# Fitting a Minibinder to a Nonpolar Patch and Its Charged Rim on ClpC1

A surface that mixes hydrocarbon with charge poses two chemical problems at once. Its nonpolar side chains must be covered closely enough to exclude water, while its charged groups must either stay solvated or find partners. Such a site on ClpC1, the ATP-binding subunit of the ATP-dependent Clp protease from Micrococcaceae, was the target of an 82-residue helical minibinder. All structures and effects on binding were computed rather than measured.

Target sequence: MFERFASDTRRIVGYAMDEARDSGDRRLGTEHLLLGALHEPTATGVLGVTLQQAHAAAACLDAAALQAVGLSVAGFEPTSKPAPGRKPPFSSGAKAVMATMVHRATRQHAKEITTADLLLSLLEREEQDPVTALLAAMNVDRDAVRQRLAAPL

Starting binder: MKTAKERAVEKMKDLFESSNPDKVEAIIERLYRILPPKMMYELMRLLRENFGIDDEYIDNVLDELEKELEEEEEEEEEEEEQ

Structure prediction before any mutation:
């Protein structure tokens, strides 16, 4: 599967793994795939946001989720940092994104799975998906991004 | 007086009962990332046990948390042996 990824797409997955490990998260989720993508200029250009904006928005969403269940972010630190080299498992949503990337590239008879395939697959997530909430929090216009990704560069 | 954990369980139950499954799933997905796995497991278990919620999604989340907790115990045992 990953052998079909273009070099930038492979870097993005590696960056997403780093994001999950640095946060102390136990799973690589759809948000980490987006954060990983925002390490690359192609994605920041297409999405119109920076990695710093995404980190700030994710922190706000974390605080809101804790508040929804009556918990406070104050005093919370990641309590489990995985050992260096451990690969957190993909969330069910991240697995779906990866499968959609492969399916999309195969339907288009592409030799490689590109960053555009990844971004389009992230944009297909349901309204309640964490990545969709992150994009909304940054005021990303998903339809405009889809059009940019469909247009010839 | 209710503990912070007991209040969290009550709020999760209210969200589960008053919201569509996708909204509840989004909150659980984010909390699953934020909370320590033992804490998340306890919250989900108490939700199912104390409020009688029998839902396939809840069962799947609990199964995944049990696997994570088992893996953590195995890793701790390996480190202590070395």
């Amino acid at each position: 599967m990953f052998e079909r990824f273009a070099s930038d797409t492979r870097r993005i997955v590696g960056y997403a793994m780093d994001e999950a490990r640095d946060s102390g998260d136990r799973r690589l989720g759809t948000e980490h795939l987006l954060l990983g993508a925002l390490h690359e200029p192609t994605a920041t250009g297409v999405l119109g946001v920076t990695l710093q904006q995404a980190h700030a928005a994710a922190a706000c969403l974390d605080a809101a989720a804790l508040q929804a269940v009556g918990l406070s972010v104050a005093g919370f630190e990641p309590t489990s940092k995985p050992a260096p080299g451990r690969k957190p498992p993909f969330s069910s949503g991240a697995k779906a994104v990866m499968a959609t990337m492969v399916h999309r590239a195969t339907r288009q008879h592409a030799k490689e799975i590109t960053t555009a395939d990844l971004l389009l697959s992230l944009l297909e997530r349901e309204e309640q998906d964490p990545v969709t909430a992150l994009l909304a929090a940054m005021n990303v216009d998903r339809d405009a991004v889809r059009q940019r990704l469909a247009a010839p560069l | 007086m209710k503990t912070a954990k007991e209040r969290a369980v009550e709020k999760m139950k209210d969200l589960f009962e008053s919201s569509n499954p996708d909204k509840v799933e989004a909150i659980i997905e984010r909390l699953y990332r934020i909370l320590p796995p033992k804490m998340m497991y306890e919250l989900m278990r108490l939700l199912r046990e104390n409020f009688g919620i029998d839902d396939e999604y809840i069962d799947n989340v609990l199964d995944e948390l049990e696997k994570e907790l088992e893996e953590e115990e195995e890793e701790e045992e390996e480190e202590e042996e070395q």

In the starting model, binder helix 2 laid Leu31 against target Ala65, Leu66 and Val69, while its Arg30 and Arg33 paired with an acidic cluster formed by target Asp25, Glu31 and Asp62. Helix 1 covered the region around target Val69, and helix 4 offered carboxylates to target Arg26 and Arg86. Each design was made from the best one so far, called the current lead.

## The central helix and its surroundings

For the first design, K23P/L31I/P36T, binding was predicted to deteriorate. Binder Leu31 had rested on the nonpolar patch and Pro36 on target Phe76 and Thr79, whereas Lys23 had lacked a steady partner. The mutant could not be placed reliably on the target. Proline and β-branched isoleucine might both have strained helix 2, but the three effects could not be separated. The starting binder remained the current lead.

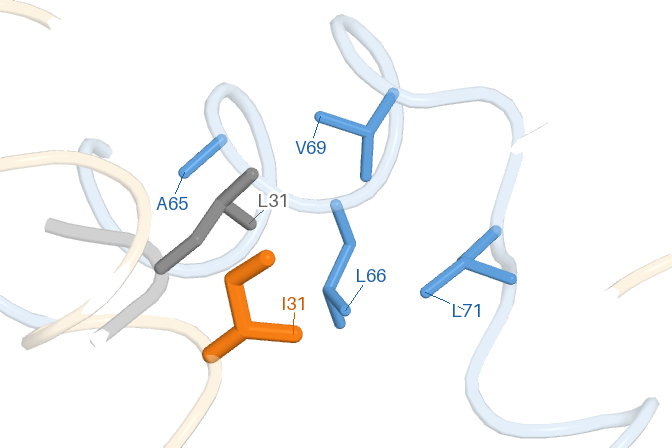
L31I near target Ala65, Leu66, Val69 and Leu71, with the old side chain in gray, the new one in orange and target residues in blue. Dashes in these pictures mark polar contacts in a single prediction; the description keeps to bonds found in a majority of the models.

The binder with S19G was expected to bind about as avidly as the current lead. Neither serine nor glycine at this loop position made a lasting target contact, although binder Ala8 lost its contact with target Val69. Any added flexibility seemed to matter little, and the mutation was not kept.

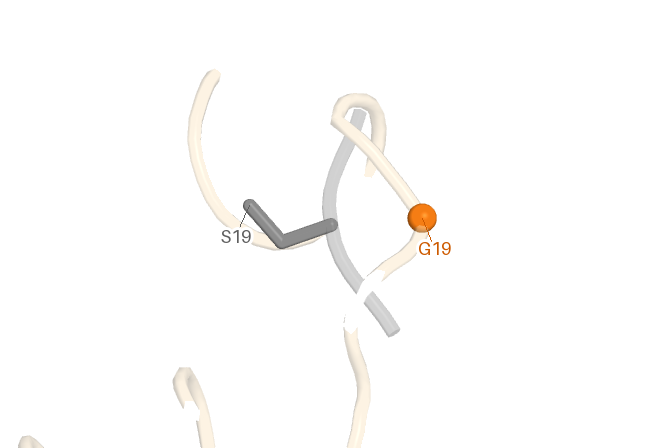
S19G, with the old binder laid onto the new pose and no target residue near enough to draw.

Design L31F was classed by the prediction as affinity-lowering. Leucine had fitted against target Ala65, Leu66 and Val69, but phenylalanine gave no dependable binding mode. Both are hydrophobic, so the position appeared to discriminate by shape, and leucine stayed.

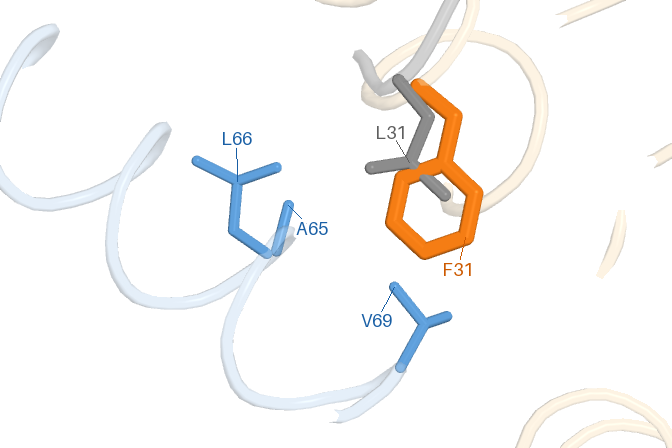
L31F laid onto the earlier design's pose, beside target Ala65, Leu66 and Val69.

## The flanks of the site

Given K11H, the binder was predicted to bind much as before. Lys11, in helix 1, had lain across target Ala68, Val69 and Gly70 without forming a salt bridge, and histidine still covered the latter two. The imidazole ring apparently made an adequate substitute for the lysine chain, but it was not adopted.

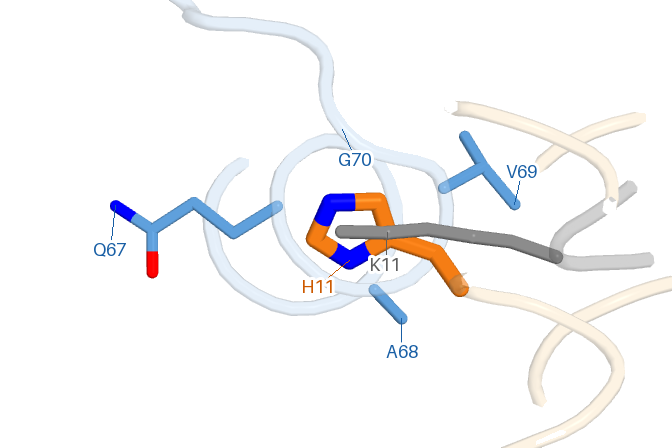
K11H beside target Gln67, Ala68, Val69 and Gly70.

In computed affinity, E68D roughly matched the current lead. The glutamate in binder helix 4 had formed a salt bridge with target Arg26, and the aspartate, one methylene shorter, paired with Arg27 instead. Adjacent arginines plausibly allowed an even exchange of ion pairs. The current lead was unchanged.

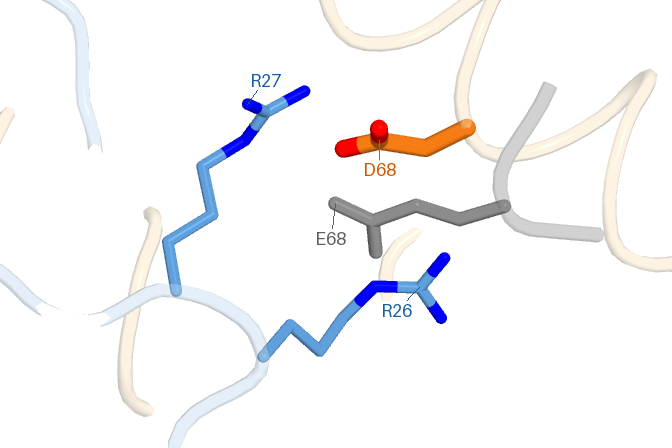
E68D with target Arg26 and Arg27.

For the Y32W design, modelled binding persisted at about the same level. Binder Tyr32 had only grazed target Arg26, whereas tryptophan made a backbone hydrogen bond to it. Such a bond does not require an indole ring, and the larger side chain seemed to add little. Tyrosine was retained.

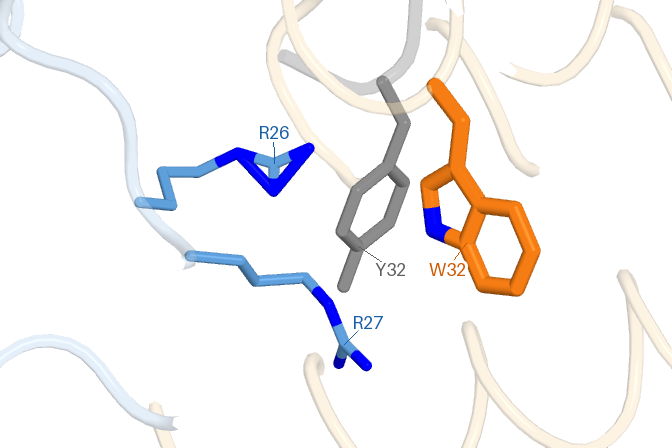
Y32W near target Arg26 and Arg27.

The binder with K11L was expected to bind far less avidly than the current lead. Where lysine had covered target Ala68, Val69 and Gly70, leucine left the complex without a well-defined arrangement and was discarded. Its branched shape or lack of a polar group may have mattered, since histidine had been tolerated, but the contacts did not establish a cause.

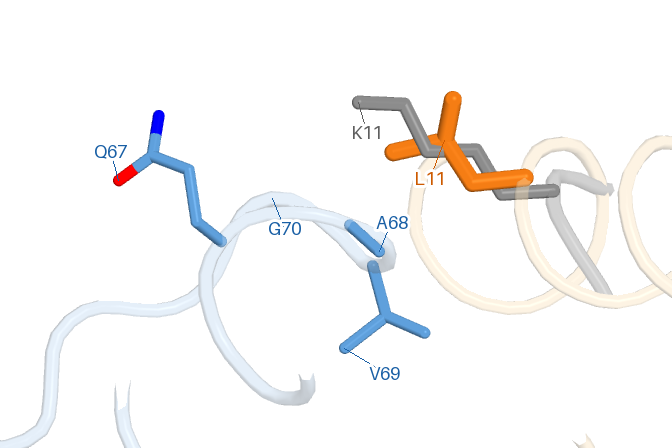
K11L alongside target Gln67, Ala68, Val69 and Gly70.

## Around the nonpolar patch

Design A8I was predicted to be affinity-enhancing. Binder Ala8 had touched target Val69 alone, while isoleucine brushed Val69, Gly70 and Leu71, and binder Leu35 gained a contact with target Leu71. The isoleucine's own contacts were light, so the benefit may have come from fuller coverage of the patch as a whole. This design became the current lead.

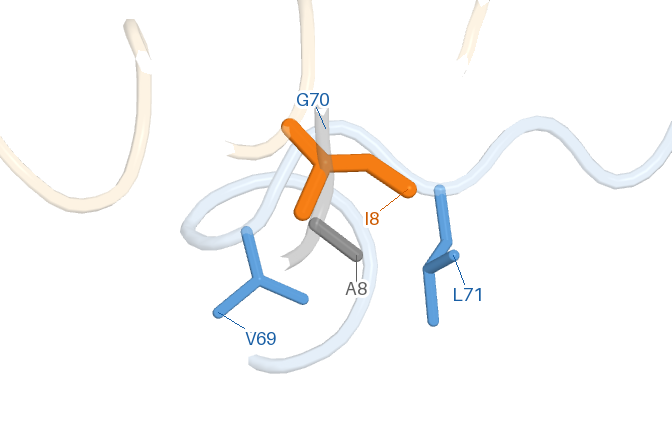
A8I next to target Val69, Gly70 and Leu71.

When given I8N/L35F/P37W, the binder was predicted to bind much worse. Binder Ile8 had bordered the patch, Leu35 had lain against target Leu66, Leu71 and Phe76, and binder Pro37 had met target Arg26. No trustworthy complex emerged after mutation. A polar amide beside hydrocarbon, or the bulk of either new ring, could have been responsible, and the set was rejected.

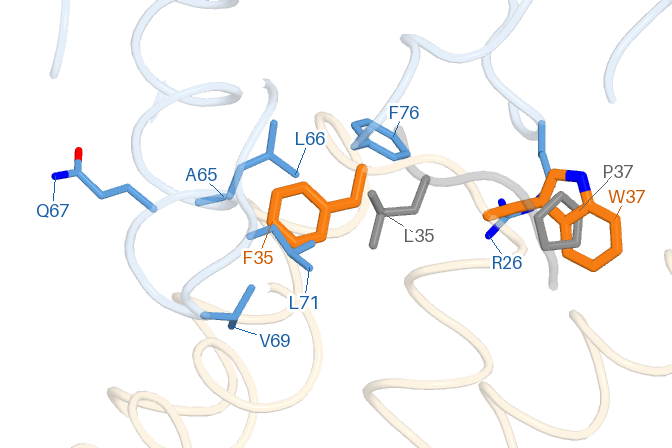
L35F and P37W laid onto the earlier design's pose, with target residues including Arg26, Leu66, Leu71 and Phe76.

Set against the current lead, L31M underperformed by a wide margin in predicted binding. Leucine's fit on target Ala65, Leu66 and Val69 gave way to an uncertain placement of the binder. Methionine is similar in size but unbranched and more flexible. Together with the phenylalanine result, this suggested that the patch preferred the compact, forked tip of leucine, which was kept.

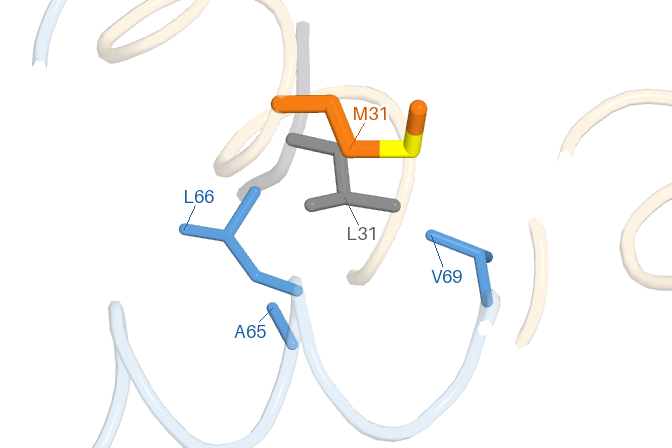
L31M with target Ala65, Leu66 and Val69.

For D22V/L35F/E68D, binding was predicted to improve. Binder Val22 reached target Glu127 as well as Gln128, which aspartate had already touched, and removed a negative charge near that glutamate. Binder Phe35 kept leucine's backbone hydrogen bond to target Arg26 and presented a broader surface to Leu66, Leu71 and Phe76. Binder Asp68 bridged target Arg26 and Arg27, as Glu68 had in the current lead.

Among other shifts, binder Leu15 met target Ala68 and binder Arg30 hydrogen-bonded to the backbone of target Ala58, while binder Arg33 lost its salt bridge to target Glu31. No single mutation could be credited, although E68D had earlier been neutral alone. All three were carried forward.

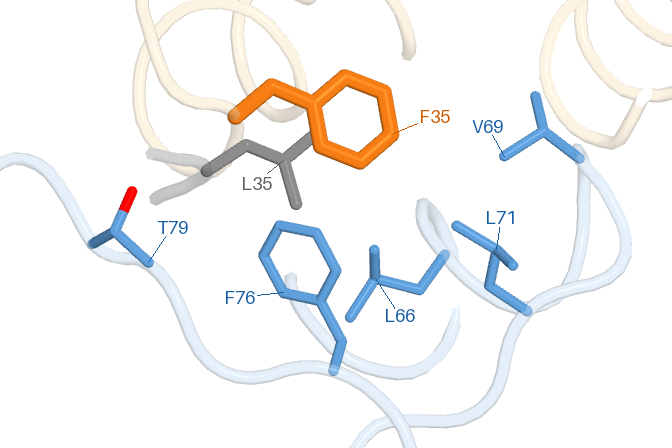
L35F among target Leu66, Val69, Leu71, Phe76 and Thr79.

With K11Y, the binder was expected to bind far less avidly than the current lead. Binder Lys11 by then touched only target Val69, yet replacing it left no reliable docking arrangement. That modest contact did not explain so large a loss. Lysine stayed in place.

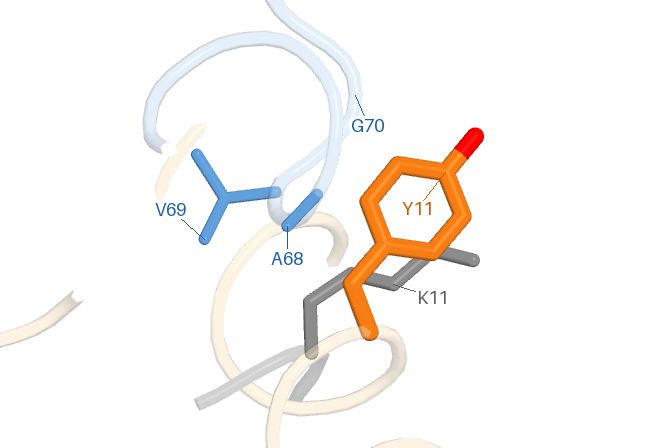
K11Y beside target Ala68, Val69 and Gly70.

## The polar rim and neighboring contacts

Design I27V/D68H/E75P was classed as affinity-lowering in the computation. Binder Val27 only skimmed target Ala65 and Ala68, where isoleucine had sat snugly. Binder His68 leaned on target Arg26 but lacked aspartate's salt bridges, and binder Pro75 gave up the ion pair with target Arg86. Looser packing, lost charge pairing and a proline in helix 4 were all plausible costs, and none of the mutations was kept.

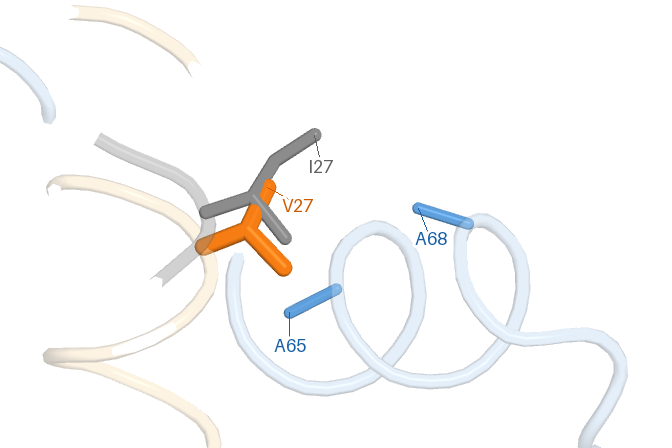
I27V near target Ala65 and Ala68.

Given K11Y/Y32Q/D68N, the binder was predicted to bind about as well as the current lead. Binder Tyr11 now settled on target Val69 and Gly70. Binder Gln32 lost the backbone hydrogen bond to target Arg26, and binder Asn68 traded salt bridges for a hydrogen bond to target Arg27. New ion pairs, from binder Glu72 to target Arg26 and binder Arg33 to target Glu31, may have compensated. Why tyrosine was tolerated here but not alone remained unclear, and the set was not adopted.

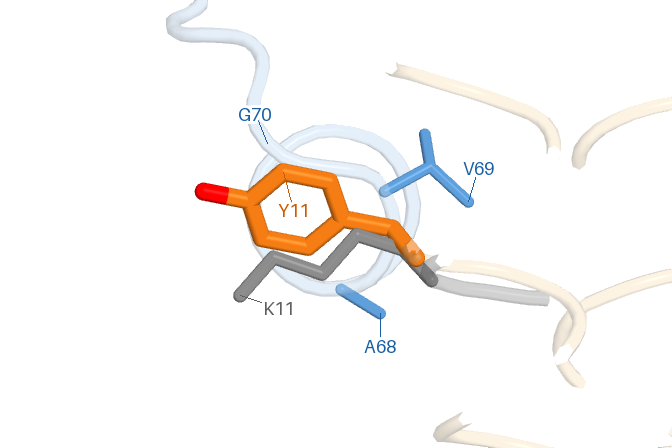
K11Y with target Ala68, Val69 and Gly70.

In modelled affinity, A26H/P36S/M39V fell far short of the current lead. Binder Ala26 had rested on target Gln128, whereas histidine met Pro130. Binder positions 36 and 39 lost faint contacts with target Ser80 and Phe76, respectively. The whole binder shifted, separating its Ile8, Val22 and Glu25 from target Val69, Glu127 and Gln128. The larger histidine may have displaced helix 2, although it was not tested alone. The design was set aside.

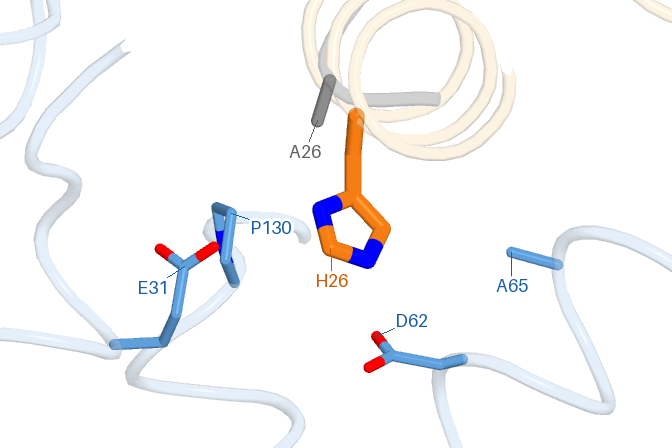
A26H, with the old binder laid onto the new pose, near target Glu31, Asp62, Ala65 and Pro130.

For the E25D design, binding was predicted to weaken. Either acid at binder position 25 touched target Gln128, and small gains elsewhere, including binder Pro36 against target Thr79, did not account for the decline. The lower helix propensity of aspartate was one possible cause. Glutamate was retained.

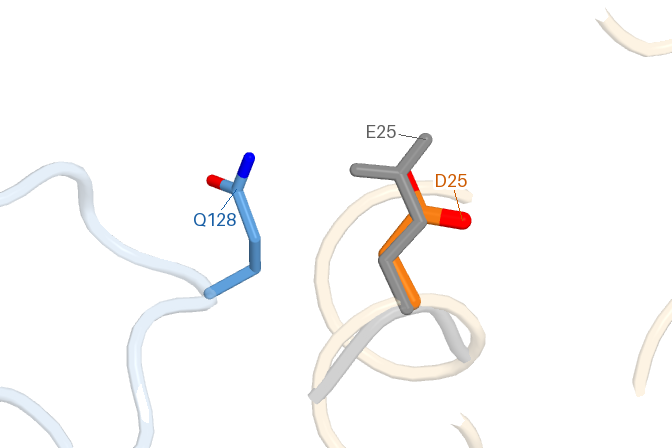
E25D beside target Gln128.

The binder with E29Y was expected to bind more avidly than the current lead. Binder Glu29 had touched target Pro130. Tyrosine preserved that contact while also lying against target Glu31 and hydrogen-bonding to it. A phenol probably suited this spot because it offered a ring to the proline and a donor to the carboxylate, while removing negative charge near the acidic cluster. Although binder Arg30 lost its hydrogen bond to target Ala58, the mutation was kept.

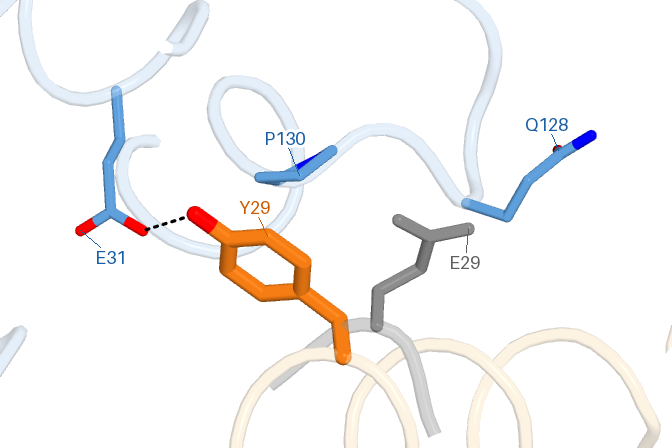
E29Y with target Glu31, Gln128 and Pro130.

## The assembled interface

The best design overall carried A8I/D22V/E29Y/L35F/E68D. It was predicted to bind far better than the starting binder, and its interface was modelled with confidence.

Final binder: MKTAKERIVEKMKDLFESSNPVKVEAIIYRLYRIFPPKMMYELMRLLRENFGIDDEYIDNVLDELEKDLEEEEEEEEEEEEQ

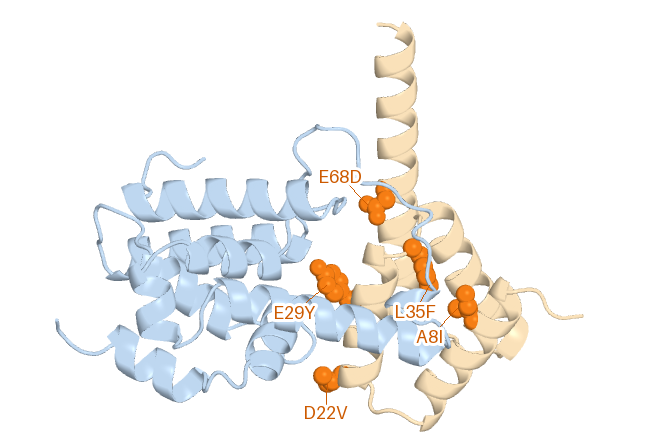
The whole final complex, with the target in pale blue, the binder in pale orange and side chains that differ from the start as orange spheres.

The predictions favored a closely fitted nonpolar center. Binder Leu31 covered target Ala65, Leu66 and Val69, supported by binder Ile27 and Ile34, with isoleucine preferred to alanine at position 8. Binder position 35 accepted a large hydrophobic side chain against target Leu71 and Phe76, although Phe35, like Val22, was favored only as part of a set.

Around that center, the favored designs complemented the target's charges. Binder Arg30 and Arg33, which were never varied, paired with the acidic cluster, and tyrosine at position 29 supplied a neutral hydrogen-bond donor beside it. Acids at binder positions 68, 71 and 75 met target Arg26, Arg27 and Arg86, with either aspartate or glutamate serving at 68.

The predictions argued against replacing binder Leu31 even with other hydrophobic residues, shortening Glu25, or placing leucine or tyrosine at position 11 as a lone mutation. Combined mutations gave less certain warnings against prolines within helices, a polar residue at position 8 and added bulk at 26 or 37. Overall, they favored a binder that matched the shape of the nonpolar patch and offered its charged rim counter-charges or hydrogen bonds.